# A nanobody against a Gilvimarinus single-stranded DNA-binding protein

The target is single-stranded DNA-binding protein from Gilvimarinus: MALSIFAHEGNVGSFEYKTVPVKGEEKSVLNVSFRADVKARDESGEWSKDNGFWVDVEFWGKRSKAVAELLKVGARIVVIGEQRMESFQSNDPATPGQEIYRLKVRADSISFAPMGIESIQYKPKAGPENQGYPAEEQSQS

The starting nanobody, numbered sequentially along its chain: QVQLVETGGGLVQPGGSLRLSCTASGFTYNPGPMTWYRQAPGKQRELVAVIDLVKGTTNYTDSVRGRFTISRDNTKNMVYLQMNSLKPEDTAVYYCNVFFSDSWGQGTQVTVSS

The predicted pose of the binder on its target:
């Protein structure tokens, strides 16, 4: 299989975090309906408005829970991963059973863009007692 | 081209329930998630719930989580919002739409009052 890279900034439309069994083990996955941005010139020569497209993003592993806890519908994120095209049958009564193609992405990373964020609160550092050295924040000039 | 018609609003007492319906037509290709919004007098329109029409994934704003349920019937091209344990602060005009649409229906009024 050839590597096909996906790297896009865009918006979260919906998302779901869950655990699923994989080969008898419980694995964490975050699924995101993601609108990827695409800019193109329109017929008048102006940079187009929004030519984006919807993709299905899956993000596996320990980091998926942390991302899911911070996500909101409409959040601005960057998704980097591996893409492939999948097909399924339409549930739309106007096009019953029609084969629909949708891009699917297995994300290697999901990062937040700052648009729409009012503030960020970081957790306090883990207790330095576990290492015997201070891990406290330091004064800066 | 997309037409959105909201129905099912009404007057209910606190703690009551209502089921809103959204009929959507005019889609030519994957429209993305369907959403319910609401707008109380003097406030900005806010998102309430979203459902992905392909995977069925749902999301809710915090103030309605656990009380409202968004669902779909793709065979009838309908989206629903079941509203339980209604509170006076849920009073608003409710609208359904898709992302990136400038077209709005008339909405349906929900009034929660003793």
């Amino acid at each position: 299989m050839a590597l096909s890279i996906f790297a896009h900034e865009g918006n979260v439309g919906s998302f779901e975090y869950k655990t699923v069994p994989v080969k008898g083990e419980e694995k964490s996955v975050l699924n995101v309906s993601f609108r990827a941005d695409v800019k193109a010139r329109d017929e008048s020569g102006e940079w187009s408005k929004d030519n984006g497209f919807w993709v299905d993003v899956e993000f596996w592993g320990k980091r998926s829970k942390a991302v899911a806890e911070l996500l909101k519908v409409g959040a601005r994120i960057v998704v980097i991963g591996e893409q492939r095209m999948e097909s399924f049958q339409s549930n739309d009564p106007a096009t019953p059973g029609q084969e629909i193609y949708r891009l699917k992405v297995r994300a290697d990373s999901i990062s937040f863009a700052p648009m729409g964020i009012e503030s960020i609160q970081y957790k306090p550092k883990a207790g330095p007692e576990n290492q015997g050295y201070p891990a406290e924040e330091q004064s800066q000039s | 081209q997309v037409q959105l018609v909201e129905t099912g609003g009404g007057l209910v007492q606190p703690g009551g329930s209502l089921r809103l319906s959204c009929t959507a037509s005019g889609f030519t290709y994957n429209p993305g998630p369907m959403t319910w919004y609401r707008q109380a007098p003097g406030k900005q329109r806010e998102l309430v719930a979203v459902i992905d029409l392909v995977k069925g994934t749902t999301n809710y704003t915090d103030s309605v989580r656990g009380r409202f349920t968004i669902s779909r019937d793709n065979t009838k091209n309908m989206v629903y919002l079941q509203m339980n344990s209604l509170k006076p602060e849920d009073t608003a005009v409710y609208y359904c739409n898709v992302f990136f649409s400038d077209s709005w229906g008339q909405g349906t009024q929900v009034t929660v009052s003793s």

All structures and binding effects described here are predicted by computation, not measured.

## Step 1: Pro33Gly

What happens when Pro33 in the binder's CDR1 becomes glycine? The mutation is predicted to be beneficial, and this variant becomes the parent sequence. The proline rests against target Gly13 and Trp54, whereas glycine only grazes Trp54. The binder shifts: its Thr57 leaves target Phe15 and Glu16, while framework Asn74 and Thr75 reach target Asp92 and Ala94. Removing the rigid ring may let the binder settle into a better position.

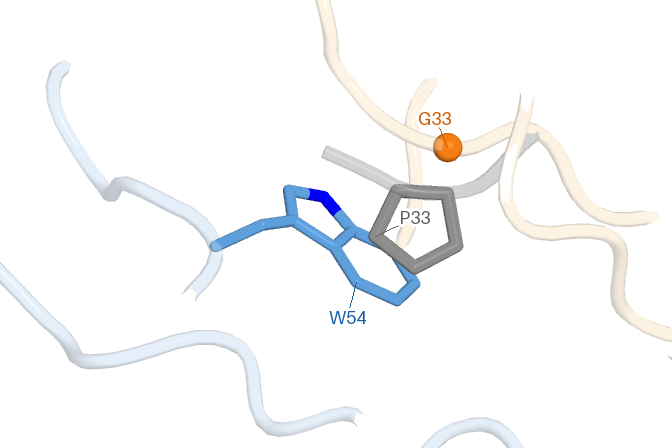
Pro33Gly beside target Trp54, with the old binder laid onto the new pose; the old side chain is gray, the new one orange and target residues blue. Each close-up shows one of several predicted models, with close polar atoms joined by dashes; the discussion ignores those that don't recur across predictions.

## Step 2: Val50Trp and Phe99Trp

How does the binder fare with tryptophan at both positions? The pair is predicted to be strongly deleterious, leaving no reliable binding arrangement. In the parent sequence, CDR2 Val50 meets target Gly13 and Val73, and CDR3 Phe99 lies against target Asn11, Val12, Arg35 and Trp54. Either larger ring could crowd this surface.

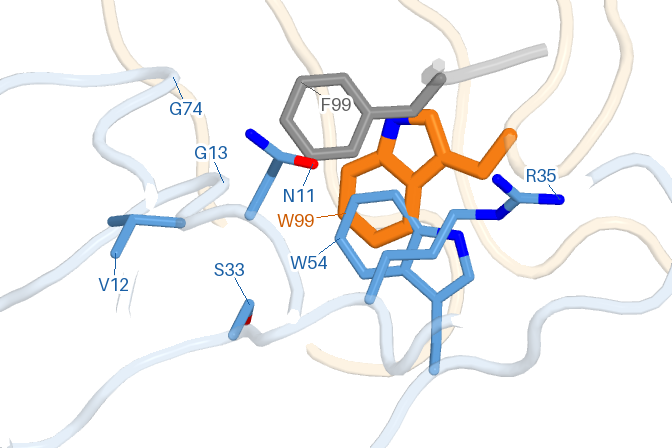
Phe99Trp laid onto the earlier pose, near target Asn11, Val12, Arg35 and Trp54.

## Step 3: Lys55Tyr and Ser101Thr

What follows from changing CDR2 Lys55 and CDR3 Ser101 together? The calculation heavily disfavors the variant and cannot place it with confidence. Lys55 forms a salt bridge with target Asp56, which uncharged tyrosine cannot reproduce. Ser101 touches target Asp50, where threonine adds a methyl group. Either mutation could be responsible.

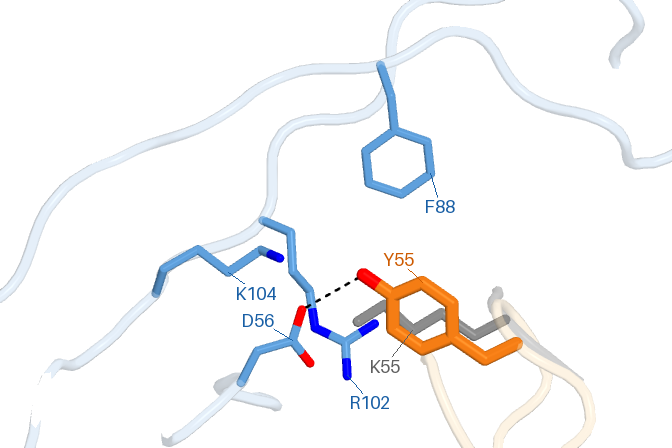
Lys55Tyr near target Asp56, Phe88, Arg102 and Lys104.

## Step 4: Gly33Met and Phe100Tyr

What do larger side chains do at these CDR1 and CDR3 positions? They are predicted to destabilize the complex severely, and no dependable pose remains. Methionine adds bulk where glycine skims target Trp54. Tyrosine adds a hydroxyl to a ring that sits against target Asn11 and Gly74. The two effects cannot be separated here.

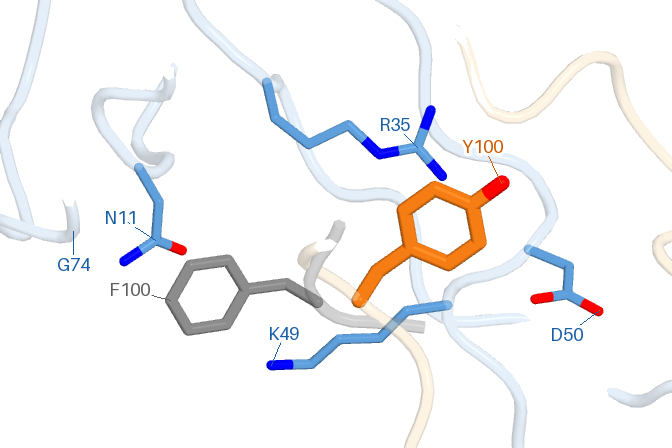
Phe100Tyr among target Asn11, Arg35, Asp50 and Gly74.

## Step 5: Phe99Pro

How does proline compare with phenylalanine at binder position 99? The modelled interface deteriorates. Proline keeps contact with target Trp54 but loses Asn11, Val12 and Arg35, including a backbone hydrogen bond to Arg35. Binder Asp102 also loses its hydrogen bonds to target Lys49 and Asp50, suggesting that proline's constrained backbone disturbs CDR3.

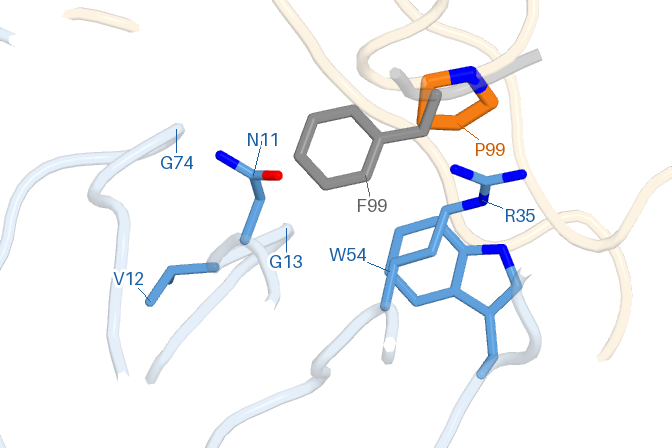
Phe99Pro near target Asn11, Val12, Arg35 and Trp54.

## Step 6: Asp52Asn

What is the effect of removing the charge from CDR2 Asp52? The variant is predicted to bind far more weakly, with no convincing pose. Asp52 hydrogen-bonds to target Ser33 and forms a salt bridge with target Arg102, despite lying near the negative target Asp56. Asparagine has a similar shape, so the salt bridge probably matters more than the nearby repulsion.

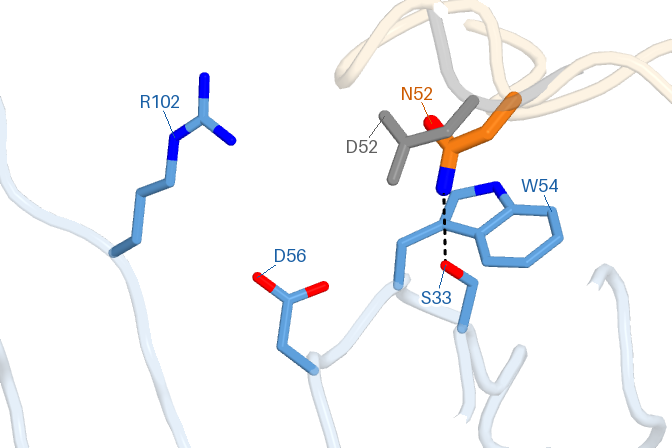
Asp52Asn beside target Ser33, Trp54, Asp56 and Arg102.

## Step 7: Phe99Leu

How does leucine fare at binder position 99? The mutation is predicted to be neutral, and the parent sequence is retained. Leucine covers the same target residues as phenylalanine and adds Gly13, although the backbone hydrogen bond to Arg35 disappears. Hydrophobic contact here apparently does not require an aromatic ring.

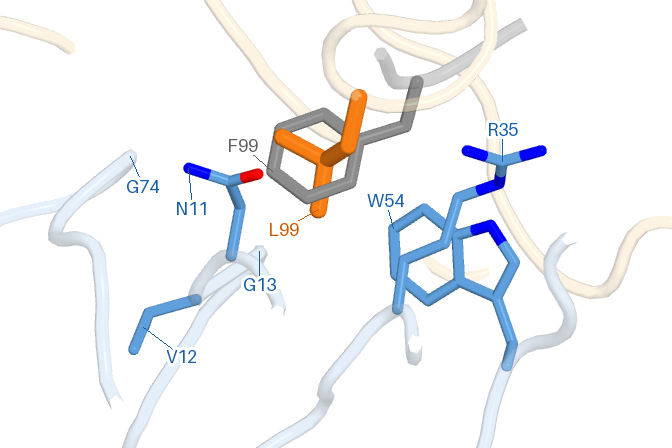
Phe99Leu near target Asn11, Val12, Gly13, Arg35 and Trp54.

## Step 8: Gly33Asp and Thr58Ser

What happens with aspartate in CDR1 and serine in CDR2? The pair is strongly disfavored by the calculation, which finds no trustworthy pose. Thr58 only brushes target Ser14, and serine is a conservative replacement. A charged side chain beside target Trp54 seems the likelier cause, though this step does not isolate it.

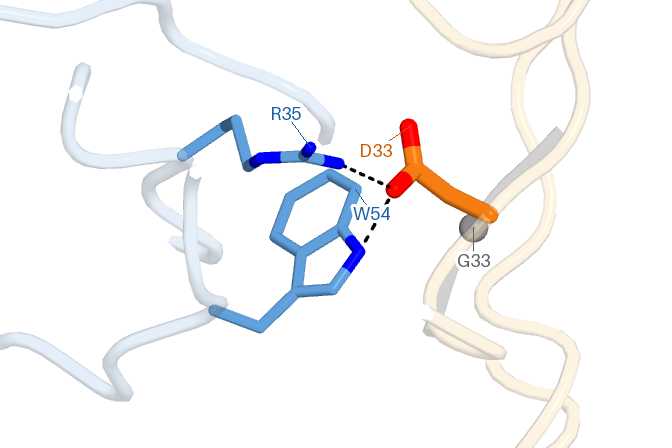
Gly33Asp near target Arg35 and Trp54.

## Step 9: Thr58Asp and Phe99Leu

What does leucine at 99 do alongside aspartate at 58? This combination is predicted to be deleterious. Asp58 makes no lasting target contact, Leu99 retains only target Arg35, and binder Asn74 releases target Asp92. New contacts from binder Asp52 and Val54 evidently do not compensate. Since Phe99Leu alone is neutral in the calculation, the cost probably comes from Thr58Asp or from the pairing.

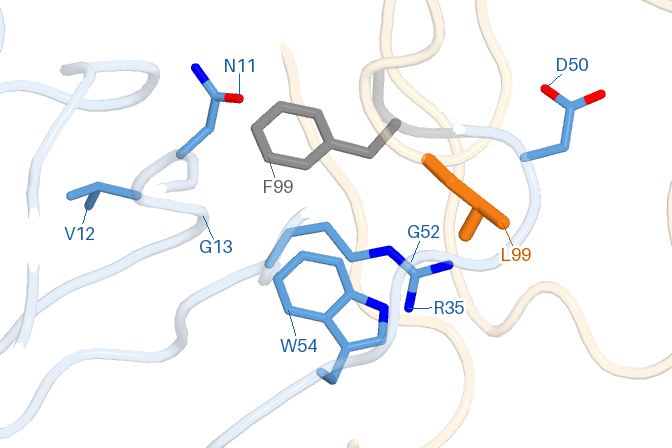
Phe99Leu near target Val12, Arg35, Asp50 and Trp54.

## Step 10: Lys55Asp and Ser101Thr

How does the binder respond to a charge reversal at 55 with threonine at 101? Predicted binding weakens sharply, and the pose becomes uncertain. Aspartate replaces the salt bridge to target Asp56 with a potential repulsion. However, Ser101Thr, beside target Asp50, is also present in step 3 and could account for both results.

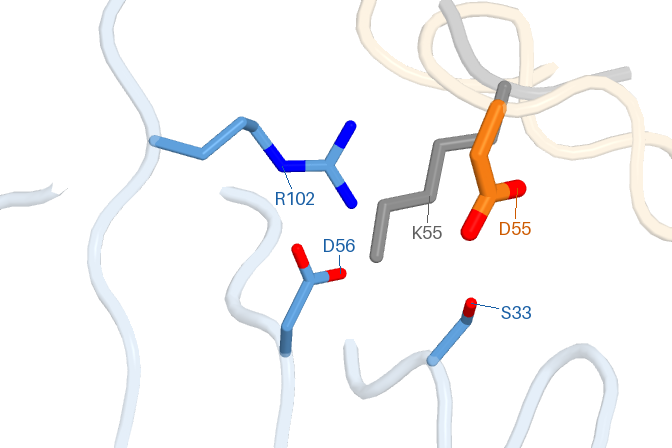
Lys55Asp laid onto the earlier pose, near target Ser33, Asp56 and Arg102.

## Step 11: Asp52Gly and Leu53Arg

What comes of mutating these CDR2 neighbors? The modelled interface deteriorates badly, with no reliable placement. Glycine removes the side chain that engages target Ser33 and Arg102, while arginine replaces a leucine in only marginal contact with target Asp92. Losing the negative charge would fit step 6, but the arginine may contribute.

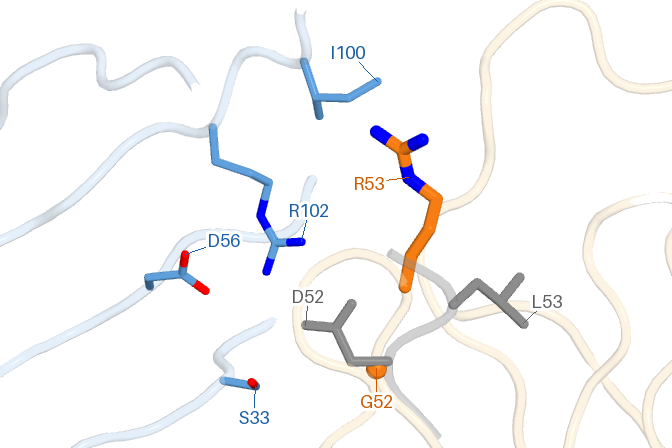
Asp52Gly and Leu53Arg laid onto the earlier pose, near target Ser33, Asp56, Ile100 and Arg102.

## Step 12: Gly33Glu

What does glutamate alone do at binder position 33? It is predicted to destabilize the complex greatly, leaving no credible pose. Where glycine just reaches target Trp54, glutamate brings both bulk and a charge that would be costly to bury.

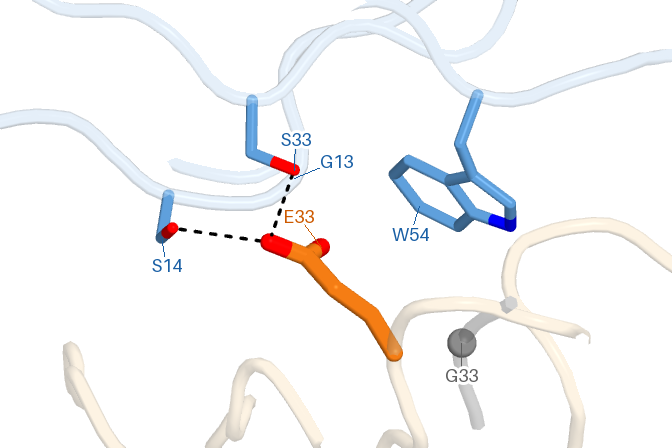
Gly33Glu near target Gly13, Ser14, Ser33 and Trp54.

## Step 13: Pro31Asn

How does asparagine compare with proline at CDR1 position 31? Predicted binding is essentially unchanged, so the parent sequence stays. The backbone hydrogen bond from Pro31 to target Trp54 gives way to side-by-side contact between Asn31 and target Phe53. Binder Val54 and Asp102 also lose contacts, and the contacts alone do not explain why this costs so little.

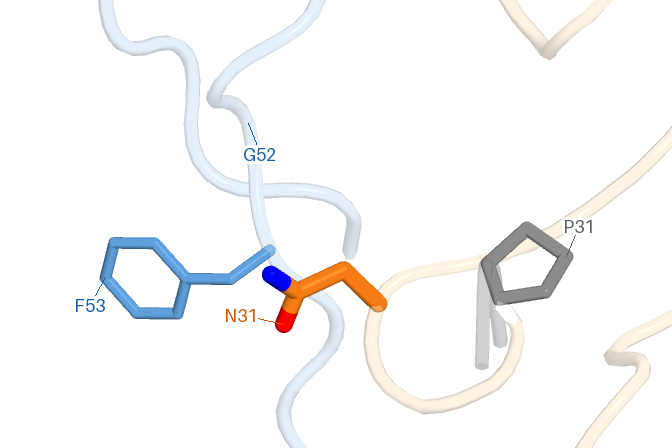
Pro31Asn beside target Gly52 and Phe53.

## Step 14: Gly33Ala

What difference does a single methyl group make at binder position 33? The mutation is predicted to be highly deleterious, with no well-defined pose. Alanine is small and uncharged, so this pose may leave almost no room beside target Trp54, or may need a backbone shape that suits glycine.

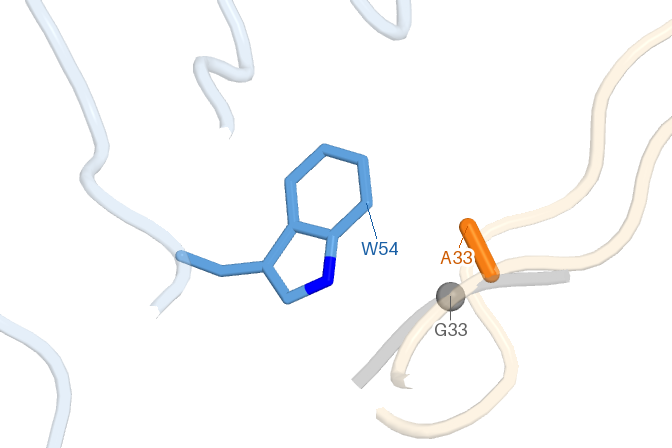
Gly33Ala beside target Trp54.

## Step 15: Asn59Lys

What happens when CDR2 Asn59 becomes lysine? The variant is predicted to bind more weakly. Asparagine sits against target Ser14 and Val73, whereas lysine reaches target Glu16 in a shifted pose. Binder Leu47 and Val50 both leave target Val73, and losing this hydrophobic contact plausibly outweighs the new one.

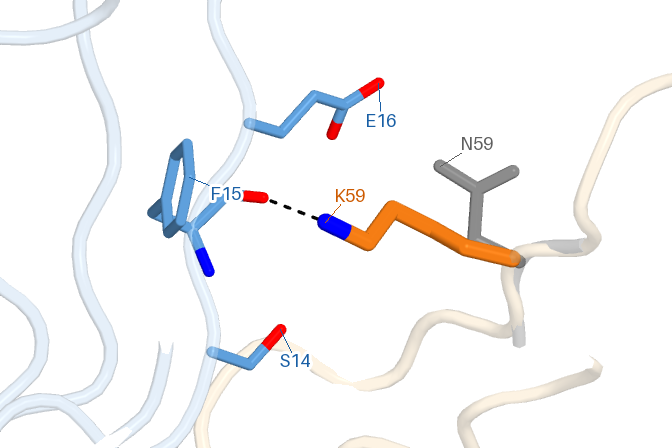
Asn59Lys near target Ser14, Phe15 and Glu16, with the old binder laid onto the new pose.

## Step 16: Gly33Ser

How does a small polar residue fare at binder position 33? The calculation strongly disfavors serine and yields no secure pose. Serine, alanine and glutamate differ in polarity yet share this outcome, suggesting that space beside target Trp54 or backbone freedom is the constraint. The starting proline does bind in the model, but less well and in a different pose.

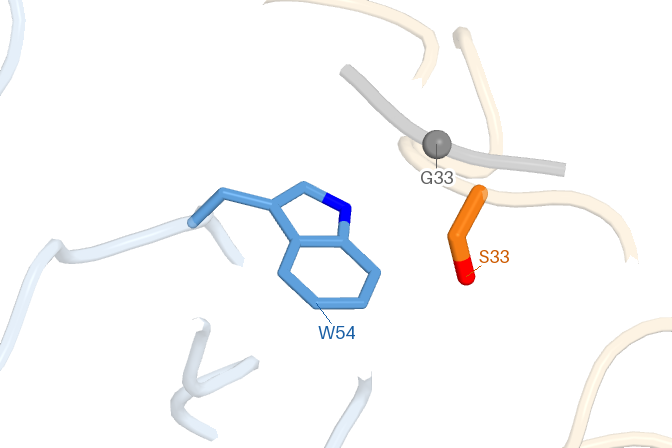
Gly33Ser beside target Trp54.

## Step 17: Pro31Arg and Phe99Val

What results from arginine in CDR1 and valine in CDR3? The modelled interface improves greatly, and both mutations enter the parent sequence. Position 31 now makes its backbone hydrogen bond to target Arg35 instead of Trp54, which binder Gly32 takes up. Val99 keeps target Arg35 and Trp54 but leaves Asn11 and Val12. Binder Asp52 gains contact with target Trp54 and escapes the like charge of target Asp56, while binder Val54 reaches target Ile100. The smaller valine and the loss of proline may let the loops sit more snugly, but neither mutation is tested alone.

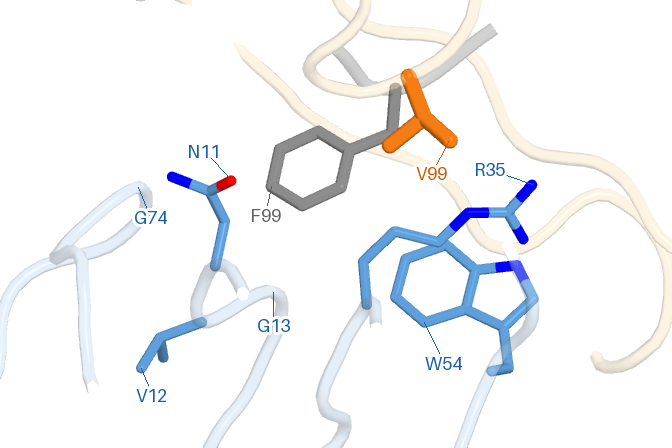
Phe99Val near target Asn11, Val12, Arg35 and Trp54.

## What this target wants

The best design carries Pro31Arg, Pro33Gly and Phe99Val, and is predicted to bind far more tightly than the start, with a confidently modelled interface: QVQLVETGGGLVQPGGSLRLSCTASGFTYNRGGMTWYRQAPGKQRELVAVIDLVKGTTNYTDSVRGRFTISRDNTKNMVYLQMNSLKPEDTAVYYCNVVFSDSWGQGTQVTVSS

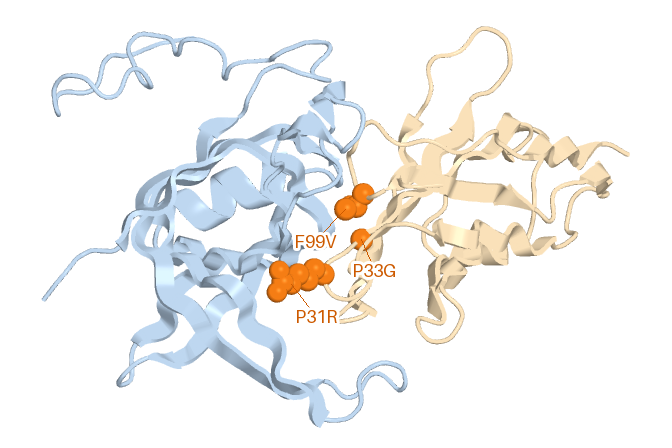
The final complex, with the target pale blue, the binder pale orange and the side chains at mutated positions 31, 33 and 99 as orange spheres.

Around target Trp54 and Arg35, the predictions favor glycine at binder position 33, backbone hydrogen bonds from positions 31 and 32, and a hydrophobic residue at 99. Phenylalanine and leucine perform alike there, and valine is favored together with Arg31. Binder Phe100 covers the adjoining target Asn11, Val12 and Gly13.

The predictions also favor a negative charge at binder position 52, facing target Arg102. Binder Lys55 pairs with target Asp56, although its contribution is never isolated. Hydrophobic Leu47 and Val50 join compact Asn59 around target Val73. At the edges, binder Asp62 pairs with target Lys72, Asn74 hydrogen-bonds to target Asp92, and Ser101 and Ser103 offer hydroxyls to target Asp50.

The calculations argue against replacing binder Gly33, neutralizing Asp52, or placing proline at 99 or lysine at 59. Tryptophan at 50 and 99, aspartate at 58, tyrosine at 100 and threonine at 101 also warrant caution, though each is disfavored only in combination with another mutation.